The target, a DUF6455 domain-containing protein from Rhodobacterales: MTHMTLPRPGEACLMHGMAERIGADVERAALQGEISDGERADMVARCAQCTCHDACILWMLEHQGPQEAPPAYCLNTQELLYLRAVQRDLRAE

The starting antibody Fv: VH: QVQLVQSGAEVKKPGASVKVSCKASGYISRRNFFHWVRQAPGQGLEWMGEIFSRPSFRNYNEKFNTRVTMTRDTSTSTVYMELSSLRSEDTAVYYCVLKGRWGMGDGLDYWGQGTTVTVSS VL: DIQLTQSPSFLSASVGDRVTITCSASTSNGLLEWYQQKPGKAPKLLIYTATNLQSGVPSRFSGSGSGTEFTLTISSLQPEDFATYYCHQIYGLDQTFGQGTKLEIK

In silico complex, binder last:
């Protein structure tokens, strides 16, 4: 406990947190074949490239309920909105 | 191998509408994204919007949001861009673009041959 | 609004030269691409995600940079590289092209 090595926030954790706020279920999409394992890994890799982690974390703390869109800087915006649209279409059928 | 073939050149009067078609042939992933990009004579590229492979999501450049409609006919593998209330500054070549999935590891990028739209009195 | 500013707007160089084109973004954290457009032709993707070479693009092309500053480099200019080059940024739902850099071969 005296080490100052902080646990690195997992990029998957940031990605899933944003997905939850958007209403996109990435794990279900993968199970349903709407994204591949590689495409899911790409979404996590975009969070690794992102320079807005602090803003992202703060935004998620301030926005606990469903949101119409991610913050403008989110590199996964198009993927998340696509997956939500697919899942809403399947639910309406 | 994917190919995009666009409809032919159009000459329109101000105030009219134009509808450009883009037919895709060859293998197309279910998660492909079609874009429209235009280029006025002697000018740079201008992104107009995108339509996802599923019909429930469209994303338009705010500049065109009130005048553009993008649609897809999956039975014919054809996408459409309709621009209404045409003005002379809408004179341009209109490109249909199919990007594979959004970057990393996809590497696919296909452009149609372009459709010239001329708006003149 | 997102702005991408390319520098220079016009460049003249000789075959064999190392050429560098820069793209400055008004906002950080976007996905950046580079395109080549030859006269009378549709644009062609060269670089995606700032640094990745598109399949079939000669290895003399490379991309670098992050944040708001990005660079396209041609390590040894060839006669067929005469073209206009565009950077393109994806930022959330916004997509924007730079104004272009016209490269002429001496």
């Amino acid at each position: 406990m005296t080490h100052m090595t902080l646990p690195r926030p997992g990029e998957a954790c940031l990605m899933h947190g944003m997905a939850e706020r958007i209403g996109a279920d990435v794990e279900r999409a993968a199970l349903q074949g709407e994204i591949s394992d590689g495409e899911r890994a790409d979404m996590v890799a975009r969070c690794a490239q992102c320079t807005c982690h602090d803003a992202c974390i703060l935004w998620m703390l301030e926005h606990q309920g469903p949101q119409e869109a991610p913050p403008a800087y989110c590199l996964n915006t198009q993927e998340l909105l696509y997956l939500r649209a697919v899942q809403r279409d399947l639910r309406a059928e | 191998q994917v190919q995009l073939v666009q409809s032919g050149a159009e000459v329109k009067k101000p105030g009219a509408s134009v509808k450009v078609s883009c037919k895709a042939s060859g293998y197309i992933s279910r998660r492909n994204f079609f874009h429209w990009v235009r280029q006025a004579p002697g000018q740079g590229l201008e992104w107009m919007g995108e339509i996802f492979s599923r019909p429930s999501f469209r994303n338009y450049n705010e500049k065109f949001n009130t005048r553009v409609t993008m649609t897809r006919d999956t039975s014919t593998s054809t996408v459409y861009m309709e621009l209404s209330s045409l003005r002379s500054e809408d004179t341009a070549v209109y490109y249909c673009v199919l990007k594979g999935r959004w970057g990393m590891g996809d590497g696919l990028d296909y452009w149609g041959q372009g459709t010239t739209v001329t708006v003149s009195s | 609004d997102i702005q991408l500013t390319q520098s220079p707007s016009f460049l003249s160089a000789s075959v064999g030269d190392r050429v560098t084109i820069t793209c400055s973004a008004s906002t950080s954290n976007g996905l950046l691409e580079w395109y080549q457009q030859k006269p009378g032709k549709a644009p062609k993707l060269l670089i995606y995600t700032a640094t990745n070479l598109q399949s079939g693009v000669p290895s003399r092309f490379s991309g670098s940079g992050s944040g708001t500053e990005f660079t396209l480099t041609i390590s040894s200019l060839q006669p067929e590289d005469f073209a206009t080059y565009y950077c393109h940024q994806i930022y959330g739902l916004d997509q924007t092209f730079g104004q272009g850099t016209k490269l002429e071969i001496k």

The site runs across helical residues, including Glu39, Arg46 and the stretch from Thr77 to Asp89, and loop residues around Glu34, Cys50 and Ala72. Numbering is sequential along each chain. Antibody residues are marked VH or VL, and unmarked residues belong to the target. Every structure and outcome here is computed, with no affinity measured. Each round is compared with the reference, the best design so far.

Weaker or stronger: the binder with VL Gly92Phe? Far weaker, by prediction. The glycine makes a backbone-to-backbone hydrogen bond with Ala72, and with phenylalanine no reliable complex emerges. So close an approach probably leaves no room for a ring.

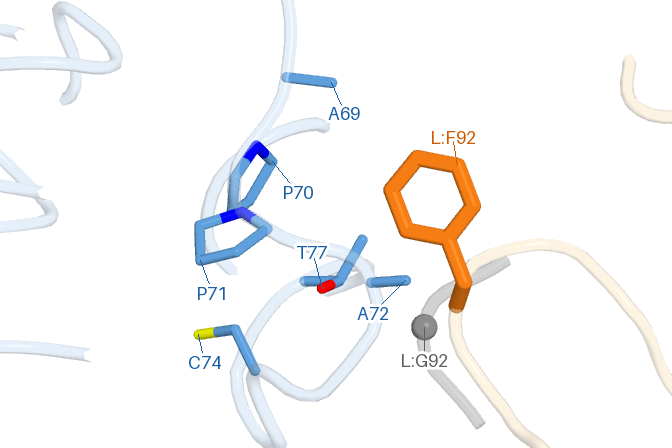
VL Gly92Phe near target Pro71, Ala72 and Cys74, with the old residue gray, the new orange and the target blue. In every panel, a dashed line is a polar contact in that particular model; the text counts only contacts that most of the models share.

Would you say VH Phe33Tyr pushes affinity up or down? Neither direction, the prediction suggests. Both rings rest against Tyr82, and the added hydroxyl finds no new partner.

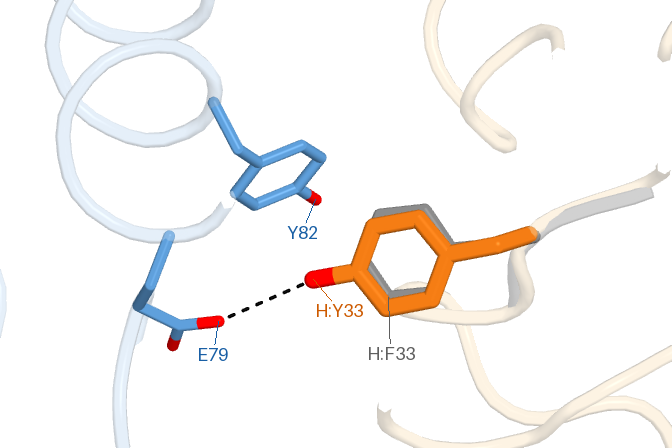
VH Phe33Tyr beside target Glu79 and Tyr82.

Does VL Leu31Phe improve binding? Yes, in the model. Leucine touches Leu75, while phenylalanine also reaches Arg46, so its broad face may cover this patch better. Elsewhere, VH Pro55 settles against Tyr82, Ala85 and Val86, while VH Phe33 leaves Tyr82 and VH Arg101 leaves Glu39. This design becomes the reference.

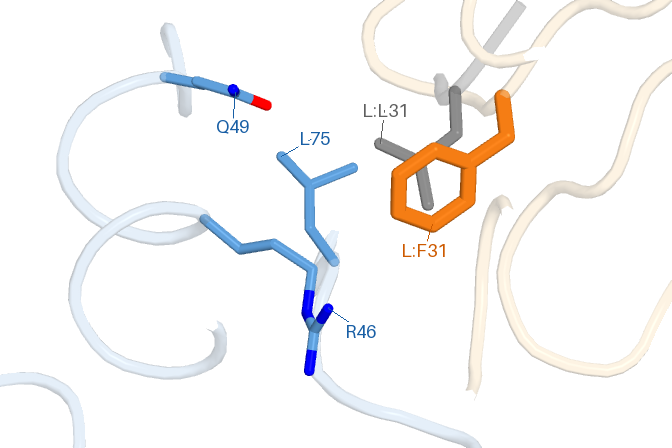
VL Leu31Phe with target Arg46, Gln49 and Leu75.

Weaker or stronger with VL Phe31Ile? Predicted weaker. Isoleucine keeps Leu75 but loses Arg46. Both aliphatic residues trail phenylalanine, suggesting that size and shape matter beyond hydrophobicity. The ring stays.

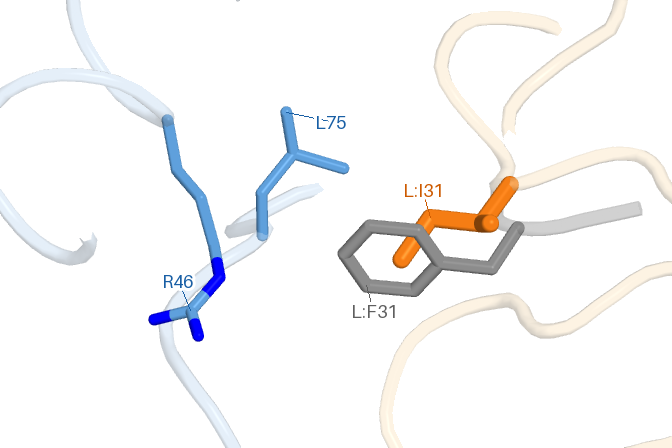
VL Phe31Ile with target Arg46 and Leu75.

Which way do VH Arg30Ala and VH Ser56Thr together move affinity? Neither way appreciably, as computed. Alanine gives up arginine's salt bridge to Glu34 and hydrogen bonds to Gly33 and Tyr82. Threonine hydrogen-bonds to Asp89, which serine only grazes. Loss and gain may cancel, or both may matter little, and neither mutation is kept.

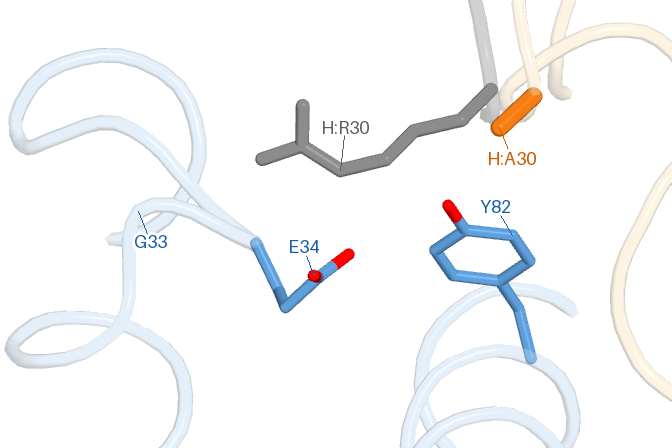
VH Arg30Ala with target Gly33, Glu34 and Tyr82.

Do VH Phe52Trp and VL Asn29Trp improve binding? No, they are predicted to worsen it. The VH tryptophan keeps Leu81 and Tyr82 but loses Ala85. The VL tryptophan lies against Gln49, Cys50 and Leu75, forfeiting asparagine's hydrogen bonds to Thr51 and Tyr73. Losing that polar fit is a plausible cost, though either mutation could be responsible.

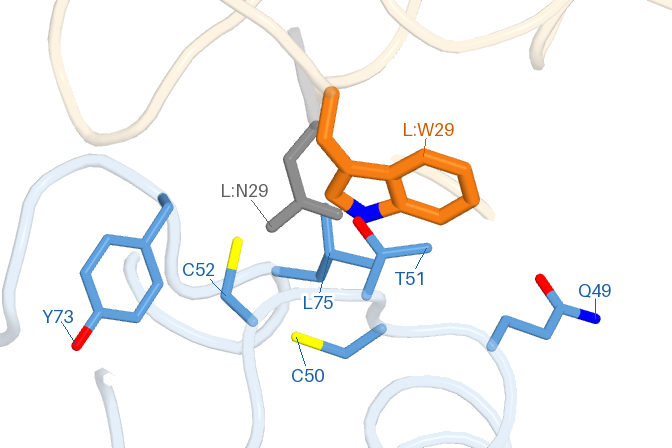
VL Asn29Trp among target Gln49, Cys50, Thr51, Tyr73 and Leu75.

Weaker or stronger: VL Leu93Gly? The prediction is far weaker. Leucine sits against Thr77 and Leu81, and without it the model cannot place the antibody confidently. Glycine presumably removes a hydrophobic anchor and may also loosen the loop.

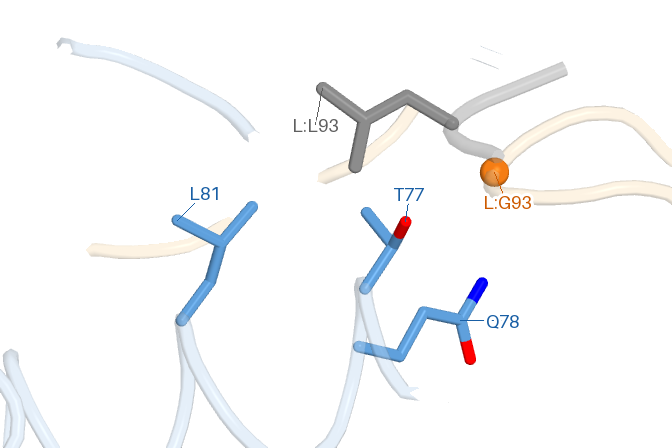
VL Leu93Gly facing target Thr77, Gln78 and Leu81.

What do you think VH Phe57Ile with VL Asn29Ser does to affinity? Down it goes, in the calculation. Isoleucine trades Leu81 for Tyr82 and Ala85. The shorter serine still hydrogen-bonds to the Tyr73 backbone but loses Cys50, Thr51, Cys52 and Leu75. Suspicion again falls on replacing the asparagine, and again a second mutation prevents a firm verdict.

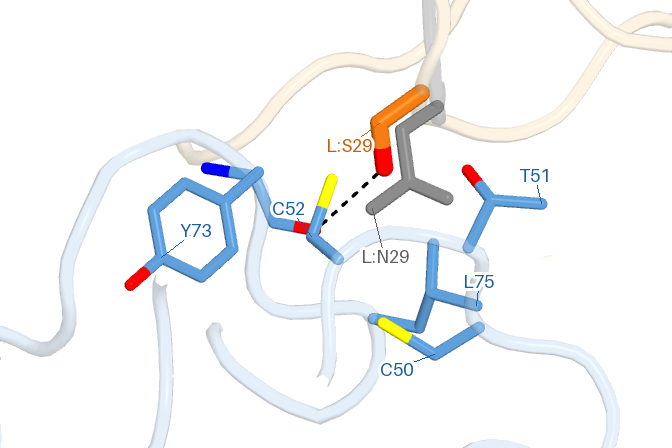
VL Asn29Ser with target Cys50, Thr51, Cys52, Tyr73 and Leu75.

Does VH Met104Ile improve binding? No, it is predicted to be roughly neutral. Methionine touches Leu75, Thr77 and Gln78 in the reference, whereas isoleucine holds no lasting contact. That packing apparently contributes little, and the reference stands.

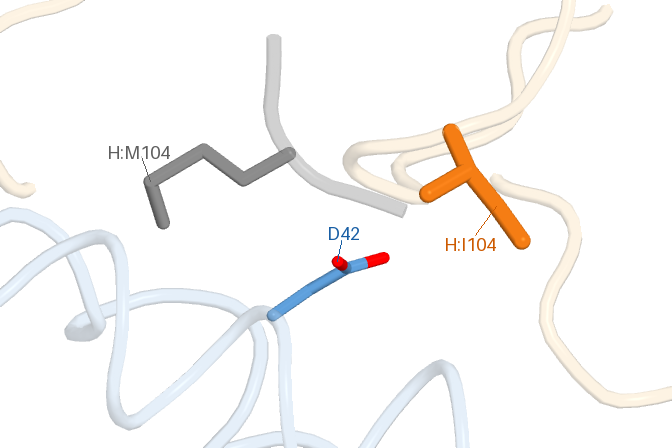
VH Met104Ile near target Asp42, with the old binder laid onto the new pose.

Weaker or stronger with VL Gly92Arg? Far weaker, according to the model. No dependable pose replaces the one in which glycine bonds to Ala72. A flexible, charged side chain fares like the aromatic one, pointing to tight space or a backbone shape that needs glycine.

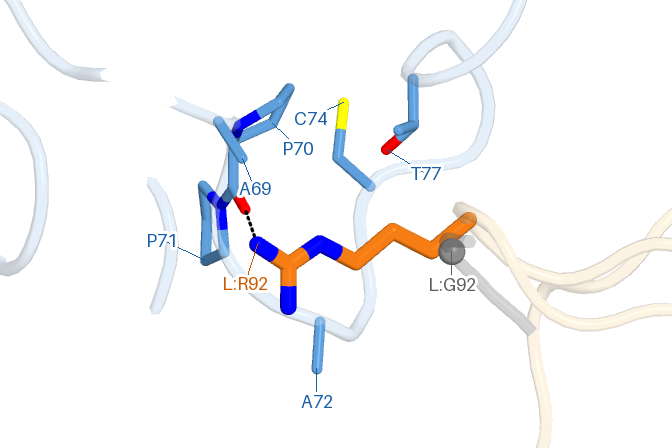
VL Gly92Arg near target Pro71, Ala72 and Cys74.

Would you expect VH Phe52Arg and VH Phe57Tyr to raise or lower affinity? Neither, it seems from the prediction. Arginine retains Tyr82 but drops Leu81 and Ala85, while tyrosine keeps Leu81 and adds Tyr82. A ring at VH 52 looks dispensable, at least in this pairing. The reference is unchanged.

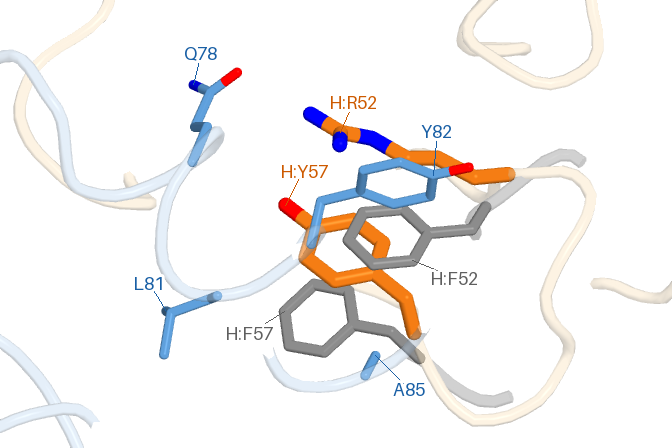
VH Phe52Arg and VH Phe57Tyr along target Gln78, Leu81, Tyr82 and Ala85.

Do VH Pro55Phe and VL Leu93Asp improve binding? No, predicted binding is far worse. Proline lies against Tyr82, Ala85 and Val86, leucine against Thr77 and Leu81, and the double mutant has no trustworthy pose. A charge beside Leu81 could suffice, given the glycine result at VL 93, so the VH mutation cannot be judged alone.

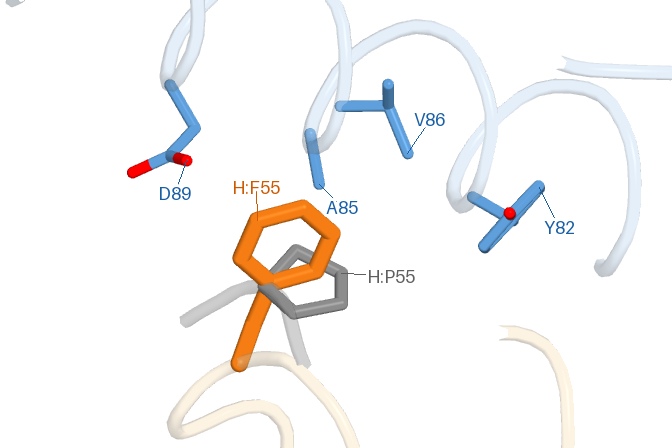
VH Pro55Phe with target Tyr82, Ala85, Val86 and Asp89.

Weaker or stronger: VH Phe52Asp with VH Arg101Phe? Stronger, as modelled. Aspartate keeps only Tyr82, letting go of Leu81 and Ala85. The arginine has no stable partner in the reference, but its replacement packs against Gln78, Glu79 and Tyr82. VH Phe33 also returns to Tyr82. The new ring is a tempting explanation, although neither mutation is tested alone. Both enter the reference.

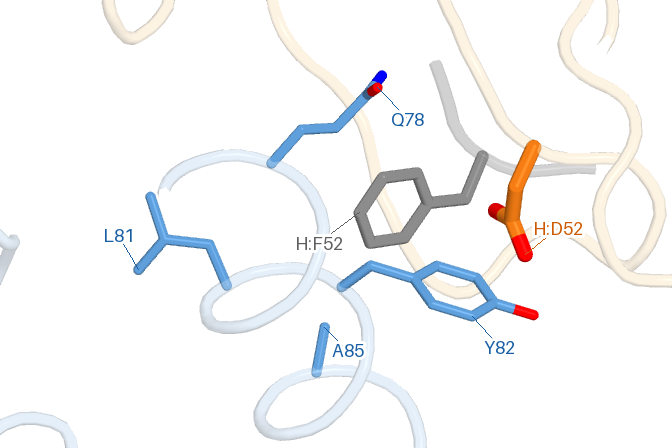
VH Phe52Asp with target Gln78, Leu81, Tyr82 and Ala85.

Up or down for affinity with VH Ser56Tyr? Neither direction, by computation. Tyrosine preserves serine's current contacts with Ala85 and Val86 but loses its hydrogen bond to Asp89. VL Phe31 also parts from Arg46, so neither interaction seems essential. Serine stays.

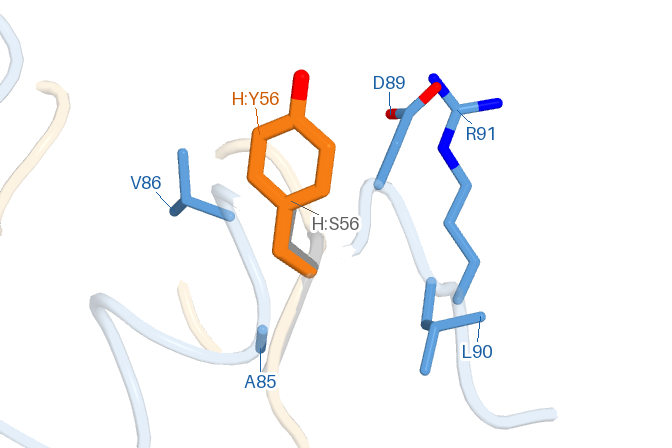
VH Ser56Tyr with target Ala85, Val86 and Asp89.

Does VH Trp102Gln improve binding? No, the model has it binding worse. Tryptophan packs on Gln78 and hydrogen-bonds to it through both backbone and side chain. Glutamine keeps the packing and backbone bond but loses the side-chain bond. Its greater flexibility may also count against it.

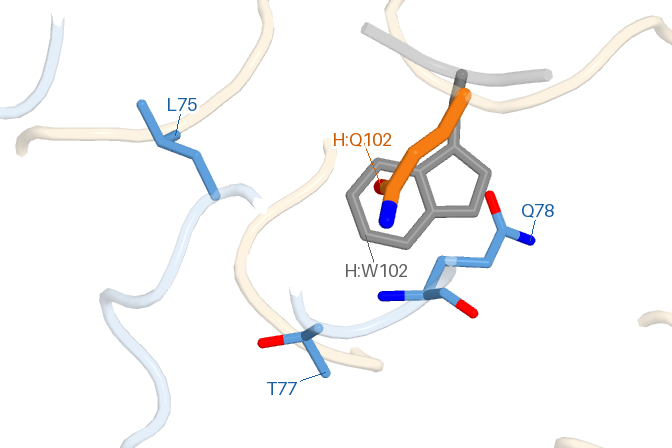
VH Trp102Gln with target Leu75, Thr77 and Gln78.

Weaker or stronger with VH Trp102Pro? Predicted stronger. Proline packs on Gln78 without any hydrogen bond, so lost bonding alone cannot explain glutamine's result. VL Leu93 now reaches Gln78, and VH Arg30 shifts its salt bridge from Glu39 to Glu34. Proline may hold the loop in a favorable shape, but the contacts do not settle this. It joins the reference.

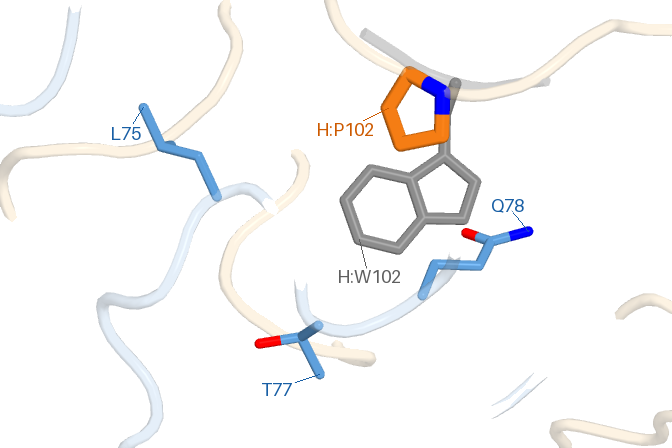
VH Trp102Pro with target Leu75, Thr77 and Gln78.

The best design therefore carries VL Leu31Phe with VH Phe52Asp, Arg101Phe and Trp102Pro, and is predicted to bind far better than the start.

Its sequences: VH: QVQLVQSGAEVKKPGASVKVSCKASGYISRRNFFHWVRQAPGQGLEWMGEIDSRPSFRNYNEKFNTRVTMTRDTSTSTVYMELSSLRSEDTAVYYCVLKGFPGMGDGLDYWGQGTTVTVSS VL: DIQLTQSPSFLSASVGDRVTITCSASTSNGFLEWYQQKPGKAPKLLIYTATNLQSGVPSRFSGSGSGTEFTLTISSLQPEDFATYYCHQIYGLDQTFGQGTKLEIK

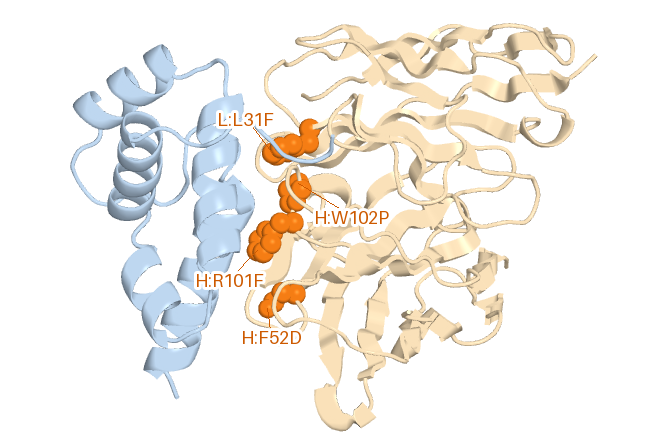
The final complex, with the target pale blue, the binder pale orange and side chains that differ from the start as orange spheres.

So what does this target want? The predictions favor a close VL fit: glycine at 92 against the Ala72 backbone, hydrophobic leucine at 93 against Thr77 and Leu81, and phenylalanine at 31 over Leu75. Asparagine at VL 29, bonding to Thr51 and Tyr73, appears worth keeping, though it is only ever changed alongside another residue.

In VH, they favor rigid proline at 102 beside Gln78, and phenylalanine at 101 paired with aspartate at 52, both meeting Tyr82. Aromatic rings at VH 33 and 57 add packing on that helix, and arginines at VH 30, 31 and 54 face the acidic Glu34, Glu39 and Glu79, though these salt bridges are not shown to be necessary. VH 56 and 104 look tolerant. The predictions argue against bulk at VL 92, glycine or probably aspartate at VL 93, smaller aliphatic residues at VL 31, and glutamine at VH 102.